Designing a nanobody against epoxyqueuosine reductase QueH

The target is epoxyqueuosine reductase QueH from Desulfonatronovibrionaceae: MPSRVLLHICCGPCSVFPVTSLLEQGHEVMGFFYNPNIQPLQEYLLRREAAEQAAGELGIRMIFQDQDVDPRVFLRQVAFREDRRCFLCHQMRLERTLSAARRGGFNFFSTTLMFSRMQPFEQILALGRTLETEKCRFLDQDFRPGWQQGTEKSRAMGLYRQNYCGCIYSEFERFKSSLPQNEQ

The starting nanobody binder, numbered sequentially rather than by an antibody scheme, is: QVQLQESGGGLVQPGGSLRLSCSASGSTSSILLMGWYRQALGKQRELVANIDNGGYTDYIDSVKGRFTISRDNAKNMVYLQMNSLKPEDTAVYFCNARAPASSNLYRVSSYWGQGTQVTVSS

This is the structural model for those sequences.
């Protein structure tokens, strides 16, 4: 029944309910922080710290994959395909998570993106099911029902809270309405 | 190596206002985020507000609309304007700065001031 789960962590606040839920179910959980999509570097560092703080308070270990923080890794991957960038972004992160889970002998992999009310849940679910292998399955639990509980706990922990998805394109989309409006 | 000095605490009546100041010195160019935390007697230290280098702010729900965090980059100062103070705002307020550790650029260290007491009572 209990299994070893490698859980991709997109941010500290998003990890609180998924980790708590999996531990309560008796799983052994290890966090996997791999987010080459985050710009700029200063934002990456703040999100990384929040994930580390959350892991410490939740009592799990965390693997940090920092080698791809050079923005050229992500930006080149999505160049001329920016309208499909979120699929490519999810693919990059889930493929790396699966690869690490297989090397580490994990029974399951999953992602805290399955907690987000702002992400395309059905597309992420389908991607995880497509990637899974016979020995390392995608844990397809929907974490969104715990959104309120997780959000309340993460705020009580004082975790840094992001204000855009992660990439510079999402930062533009989040804040473009703040630009001065031009009127005739 | 960041040093922080708070000022501006004191005793105030409910509904009153105070402005806290935090002066940063040392390696201030590496600071990623500054903020205010508070610790009431017998409770854990909790976040009040953050401000990043771009001026983006975040607040806990209990202070939204009453408290305003701001910064003066030229003077390396961060402020917390506290309006409509309530007895439950009584606490020691700490300035915080987050900056990369010198030995590992991917790790962030916290630097703390000594704290300044805010007391709201009738």
């Amino acid at each position: 029944m209990p299994s070893r789960v490698l859980l991709h962590i997109c941010c500290g606040p998003c990890s609180v309910f998924p980790v708590t839920s999996l531990l309560e179910q008796g799983h052994e959980v290890m966090g996997f922080f791999y987010n080459p999509n985050i710009q700029p570097l200063q934002e990456y560092l703040l999100r990384r710290e929040a994930a580390e703080q959350a892991a410490g308070e939740l009592g799990i270990r965390m693997i940090f994959q920092d080698q791809d923080v050079d923005p050229r890794v992500f930006l080149r991957q999505v160049a001329f395909r920016e309208d499909r960038r979120c699929f490519l972004c999810h693919q990059m992160r889930l493929e790396r998570t699966l690869s690490a889970a297989r090397r580490g002998g994990f029974n399951f992999f999953s992602t805290t993106l399955m907690f987000s009310r702002m992400q395309p849940f059905e597309q992420i679910l389908a991607l995880g099911r497509t990637l899974e292998t016979e020995k390392c399955r995608f844990l397809d639990q929907d974490f969104r029902p715990g959104w309120q509980q997780g959000t309340e706990k993460s705020r009580a922990m004082g975790l840094y809270r992001q204000n855009y998805c992660g990439c510079i394109y999402s930062e533009f989309e989040r804040f473009k309405s703040s630009l001065p409006q031009n009127e005739q | 190596q960041v040093q922080l000095q708070e000022s501006g605490g004191g005793l105030v009546q409910p509904g009153g206002s105070l402005r806290l100041s935090c002066s940063a010195s040392g390696s201030t160019s590496s600071i990623l985020l500054m903020g205010w935390y508070r610790q009431a007697l017998g409770k854990q230290r909790e976040l009040v507000a953050n401000i990043d280098n771009g001026g983006y702010t975040d607040y806990i729900d209990s202070v939204k609309g009453r408290f305003t965090i701001s910064r003066d980059n030229a003077k390396n100062m961060v402020y917390l304007q506290m309006n409509s103070l309530k007895p439950e705002d009584t606490a020691v307020y700490f300035c915080n700065a987050r900056a990369p550790a010198s030995s590992n650029l991917y790790r962030v260290s916290s630097y703390w001031g000594q704290g300044t007491q805010v007391t709201v009572s009738s």

All structures and outcomes here come from computer predictions of the binding interface, not from measurements.

Q: Following Leu32Tyr and Tyr106Ile, how does the binder compare with its parent sequence, the starting design?

A: It is predicted to bind far worse. In the parent sequence, Leu32 of CDR1 rests on the target's helical Gln42, Leu45 and Leu46, while Tyr106 of CDR3 covers target Leu45, Arg48, Asp66 and Val69. The variant cannot be placed reliably, so neither substitution can be singled out. Both are dropped.

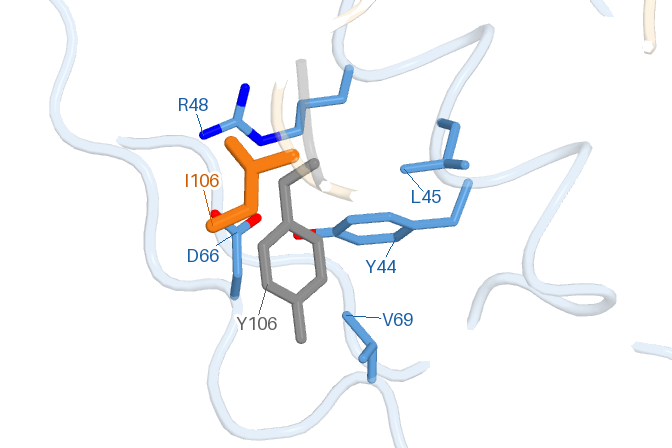
Tyr106Ile is laid onto the parent pose, with the old side chain gray, the new one orange, and target Tyr44, Leu45, Arg48, Asp66 and Val69 blue. Only one of the repeated predictions is pictured each time, with dashes for its possible hydrogen bonds; some don't hold up in repeat predictions, and the text doesn't count them.

Q: True or false: the variant with Asn53Pro and Tyr56His would outperform the parent sequence.

A: False, it is predicted to underperform by a wide margin. In the parent's CDR2, Asn53 hydrogen-bonds to target Gln42 and Tyr56 leans on target Asn163. Proline has no polar side chain and constrains the backbone, which may matter, but the pair yields no dependable structure to check.

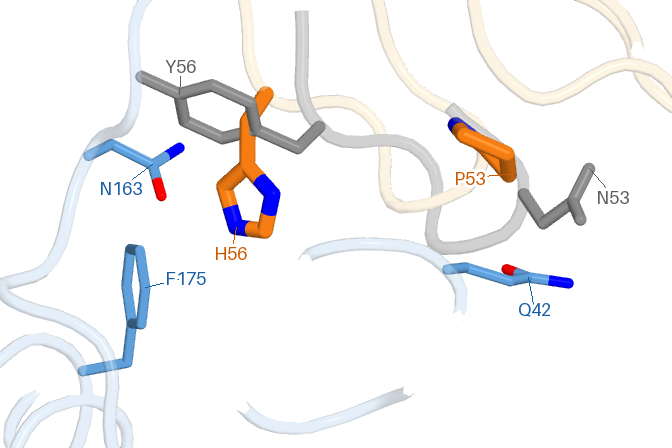
Asn53Pro and Tyr56His appear with target Gln42, Asn163 and Phe175.

Q: Do Leu33Ile and Pro100Trp undermine what the parent sequence already does well?

A: Yes, predicted binding weakens. Binder Leu33 in CDR1 normally sits against target Leu46 and Tyr160, whereas Pro100 in CDR3 only grazes target Leu45. The variant's position is uncertain, so the cause could be altered branching, added bulk or both.

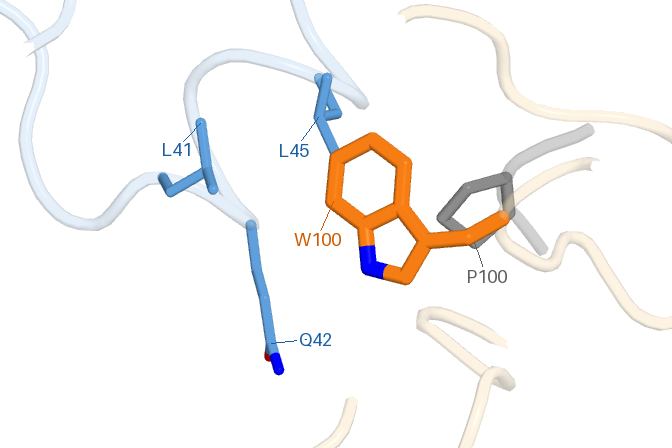
Pro100Trp is laid onto the parent pose beside target Leu41, Gln42 and Leu45.

Q: How does the variant with Asp58Gln and Tyr106Leu compare with the parent sequence in affinity?

A: It is predicted to outperform it. Asp58 in CDR2 hardly reaches target Arg161, but the longer, neutral glutamine lies against that loop residue and hydrogen-bonds to its backbone. Binder Leu106 keeps tyrosine's contacts with target Leu45 and Asp66 while losing those with Arg48 and Val69. The new hydrogen bond plausibly helps, though the pairing prevents assigning credit. Both substitutions enter the parent sequence.

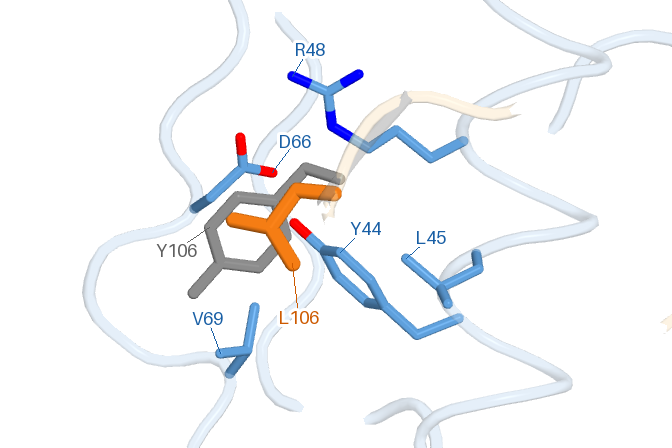
Tyr106Leu appears with target Tyr44, Leu45, Arg48, Asp66 and Val69.

Q: Following Leu105Trp, how does the binder compare with this new parent sequence?

A: It binds better in the model. Leu105 in CDR3 merely brushes target Leu45, whereas tryptophan spreads across target Leu41 and Leu45. Its broad ring probably buries more of this hydrophobic helical surface, outweighing the contact that binder Leu106 loses with Leu45. Trp105 is carried forward.

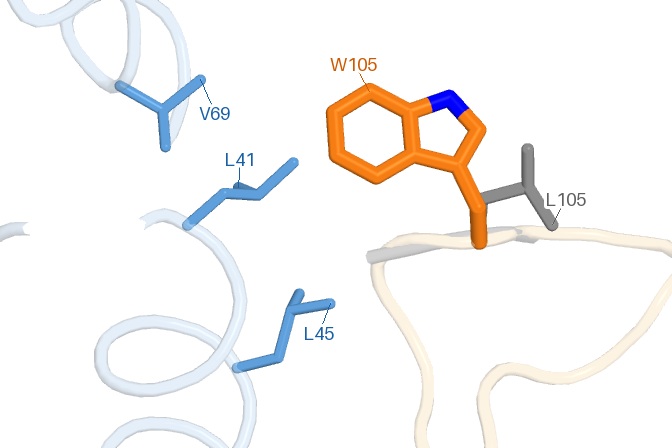
Leu105Trp appears with target Leu41, Leu45 and Val69.

Q: True or false: the Ser102Pro variant would outperform the parent sequence.

A: False, the two are predicted to roughly tie. Neither serine nor proline at this CDR3 position makes lasting contact with the target, which probably explains the indifference. Ser102 stays.

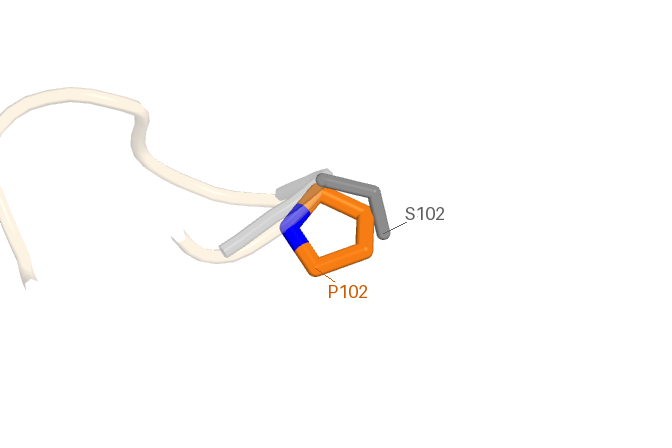
Ser102Pro is shown with no target residue near enough to draw.

Q: Do Asp52Ser and Val108Phe undermine the parent sequence's hold on the target?

A: Yes, predicted binding is far worse. In CDR2, serine removes Asp52's negative charge from beside target Glu43 and lightly touches target Leu46. In CDR3, phenylalanine keeps valine's contacts with target Leu45 and Glu49 and adds Leu46. Binder Arg107 also ceases to lie near the like-charged target Arg48. These changes look favorable and do not explain the result, though the ring may be too bulky here. Neither substitution is kept.

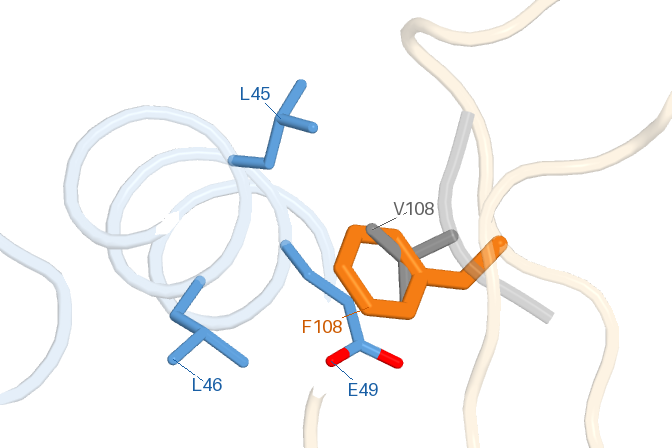
Val108Phe appears with target Leu45, Leu46 and Glu49.

Q: How does the variant with Leu106Phe and Val108Ile compare with the parent sequence in affinity?

A: It falls short in the prediction. In the current parent, Leu106 touches target Asp66 and makes a backbone hydrogen bond to target Arg48. Phenylalanine retains both and adds packing against target Tyr44, Leu45, Arg48 and Val69. Meanwhile, binder Ile108 keeps target Glu49 but loses valine's contact with Leu45. A wider footprint at one position does not guarantee a better interface.

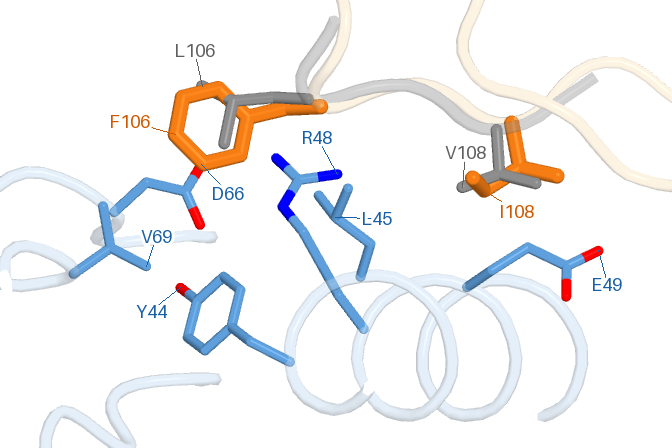
Leu106Phe and Val108Ile appear with target Tyr44, Leu45, Arg48, Glu49, Asp66 and Val69.

Q: Following Leu32Val, how does the binder compare with the parent sequence?

A: It is predicted to bind worse. Valine still meets target Gln42 and Leu46 but no longer reaches Leu45, and the binder's framework Leu47 loses contact with target Gly158. Leucine's extra length seems to help span the hydrophobic face of the helix, and Leu32 stays.

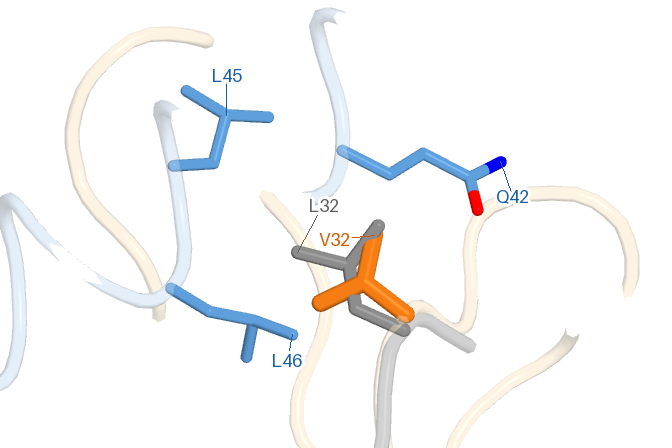
Leu32Val appears with target Gln42, Leu45 and Leu46.

Q: True or false: the variant with Asn53Ser and Val108Ile would outperform the parent sequence.

A: False, it is expected to underperform. Serine preserves asparagine's hydrogen bond to target Gln42, and isoleucine here touches target Leu45 and Glu49 just as valine does. The contacts leave the loss unexplained. Val108Ile has now appeared in two weaker variants, but with a companion each time, so its role is unproven.

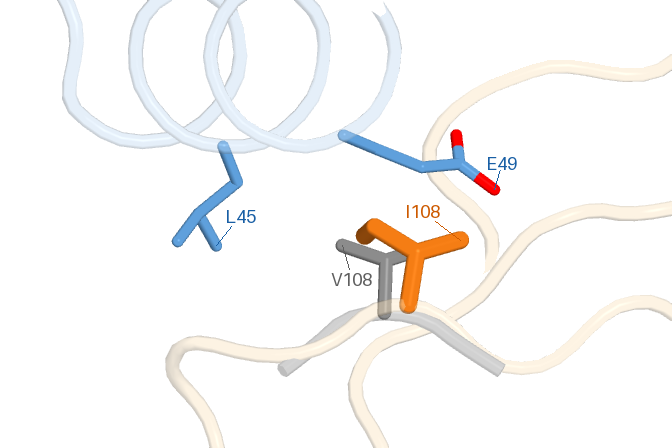
Val108Ile appears with target Leu45 and Glu49.

Q: Does Val108Arg undermine what the parent sequence already does well?

A: Yes, and severely, according to the prediction. Valine nestles against target Leu45 and Glu49. Arginine might seem a natural partner for that glutamate, but no trustworthy bound arrangement emerges. Binder Arg98 already forms a salt bridge with Glu49, and a long, charged side chain probably fits poorly where a compact, nonpolar one sits.

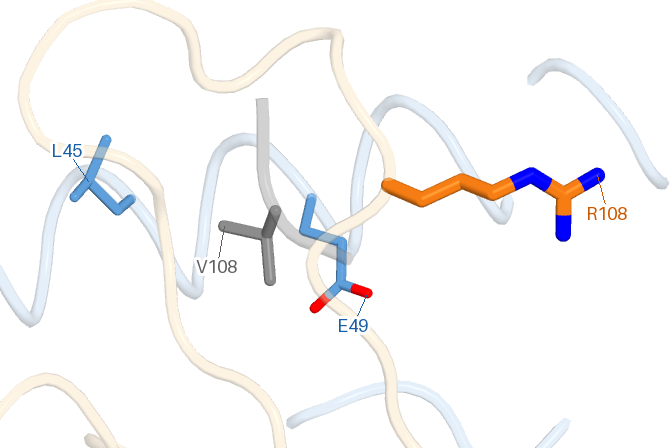
Val108Arg is laid onto the parent pose beside target Leu45 and Glu49.

Q: How does the Gln58Asn variant compare with the parent sequence in affinity?

A: Its computed affinity falls short. Asparagine still rests on target Arg161 but loses glutamine's hydrogen bond to that residue's backbone. The amide is the same and the side chain is one carbon shorter, which suggests that reach matters here. Gln58 stays.

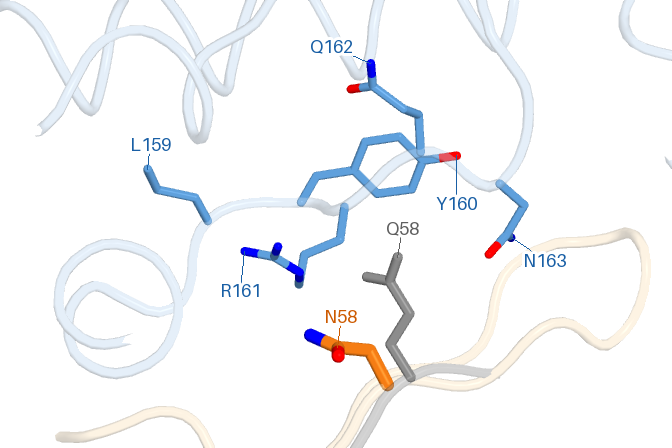
Gln58Asn appears with target Leu159, Tyr160, Arg161, Gln162 and Asn163.

Q: Following Asp52Asn, how does the binder compare with the parent sequence?

A: It is predicted to bind better. Aspartate holds a negative charge near target Glu43, whereas asparagine is neutral, similar in size, and hydrogen-bonds to target Tyr160. Binder Tyr56 gives up a contact with target Phe175, but exchanging repulsion for a hydrogen bond appears to be worth more. Serine also removed the charge, but it lacked this bond and came with Val108Phe. Asn52 joins the parent sequence.

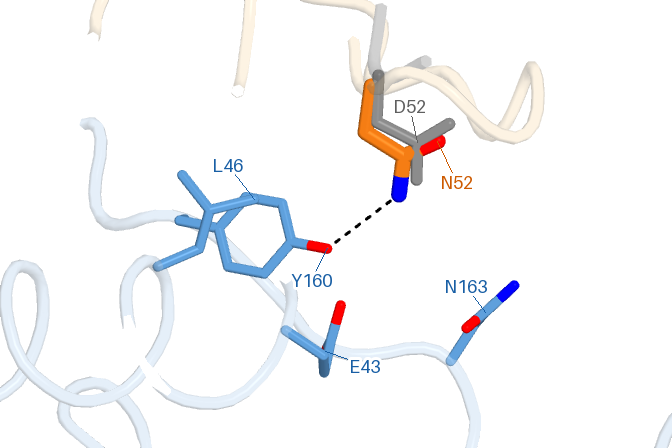
Asp52Asn appears with target Glu43, Leu46, Tyr160 and Asn163.

Q: True or false: the Leu33Phe variant would outperform the parent sequence.

A: False, its modelled binding is far weaker. Binder Leu33 bridges the target's helical Leu46 and loop residue Tyr160. A rigid, larger ring may not fit that junction, although the variant is placed too uncertainly to show this. Leu33 stays.

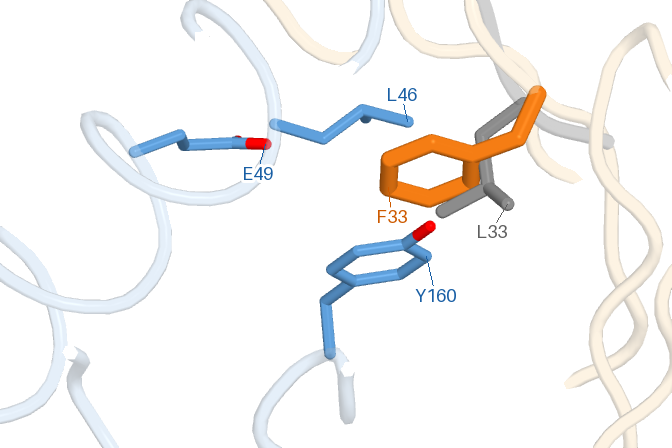
Leu33Phe is laid onto the parent pose beside target Leu46, Glu49 and Tyr160.

Q: Do Leu32Lys and Tyr56His undermine the parent sequence's hold on the target?

A: Yes, predicted binding drops sharply, and no reliable complex results. Lysine brings a charge to where leucine meets target Gln42, Leu45 and Leu46, and histidine shrinks the ring that rests on target Asn163. Burying charge against leucines is probably costly, but Tyr56His also featured in an earlier large loss, so either could be responsible. Both are discarded.

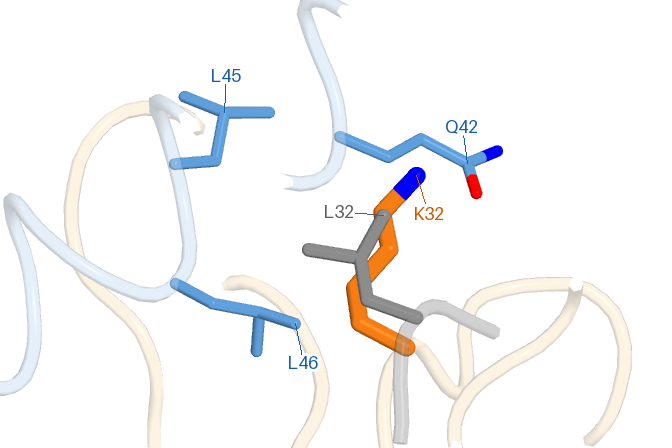
Leu32Lys appears with target Gln42, Leu45 and Leu46.

The best design overall carries Asp52Asn, Asp58Gln, Leu105Trp and Tyr106Leu, and is predicted to bind far better than the starting nanobody. Its sequence is: QVQLQESGGGLVQPGGSLRLSCSASGSTSSILLMGWYRQALGKQRELVANINNGGYTQYIDSVKGRFTISRDNAKNMVYLQMNSLKPEDTAVYFCNARAPASSNWLRVSSYWGQGTQVTVSS

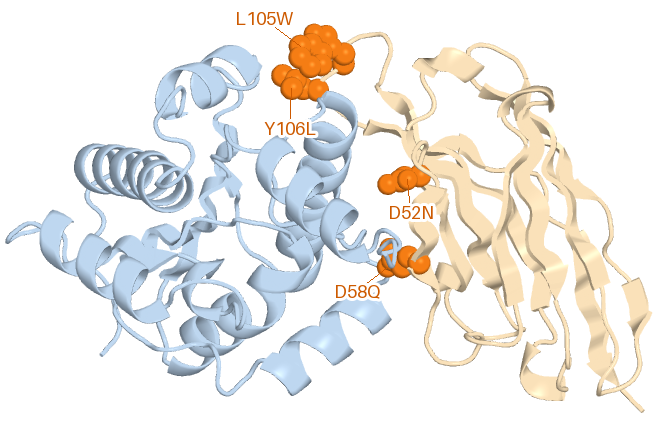
The final complex shows the target in pale blue and the binder in pale orange, with side chains that differ from the start as orange spheres.

The predictions favor a binder that covers the target's helical Leu41, Leu45 and Leu46 with well-sized hydrophobic side chains: leucine at binder positions 32 and 33, tryptophan at 105 and compact valine at 108. Alongside these, binder Leu106 meets target Arg48 and Asp66, while binder Arg98 and Arg107, neither of them varied, form salt bridges with target Glu49 and Glu52 respectively.

In CDR2, the predictions favor neutral amides: Asn52 for target Tyr160, Asn53 for target Gln42, and Gln58, long enough to reach the backbone of target Leu159 and Arg161. Binder Tyr56 remains against target Asn163.

They disfavor a negative charge near target Glu43, shorter side chains at binder positions 32 and 58, phenylalanine at 33 and arginine at 108. Tyrosine or lysine at 32, histidine at 56 and larger hydrophobic residues at 108 are also suspect, though seen only in paired substitutions. Against this target, fit appears to matter more than added contact alone.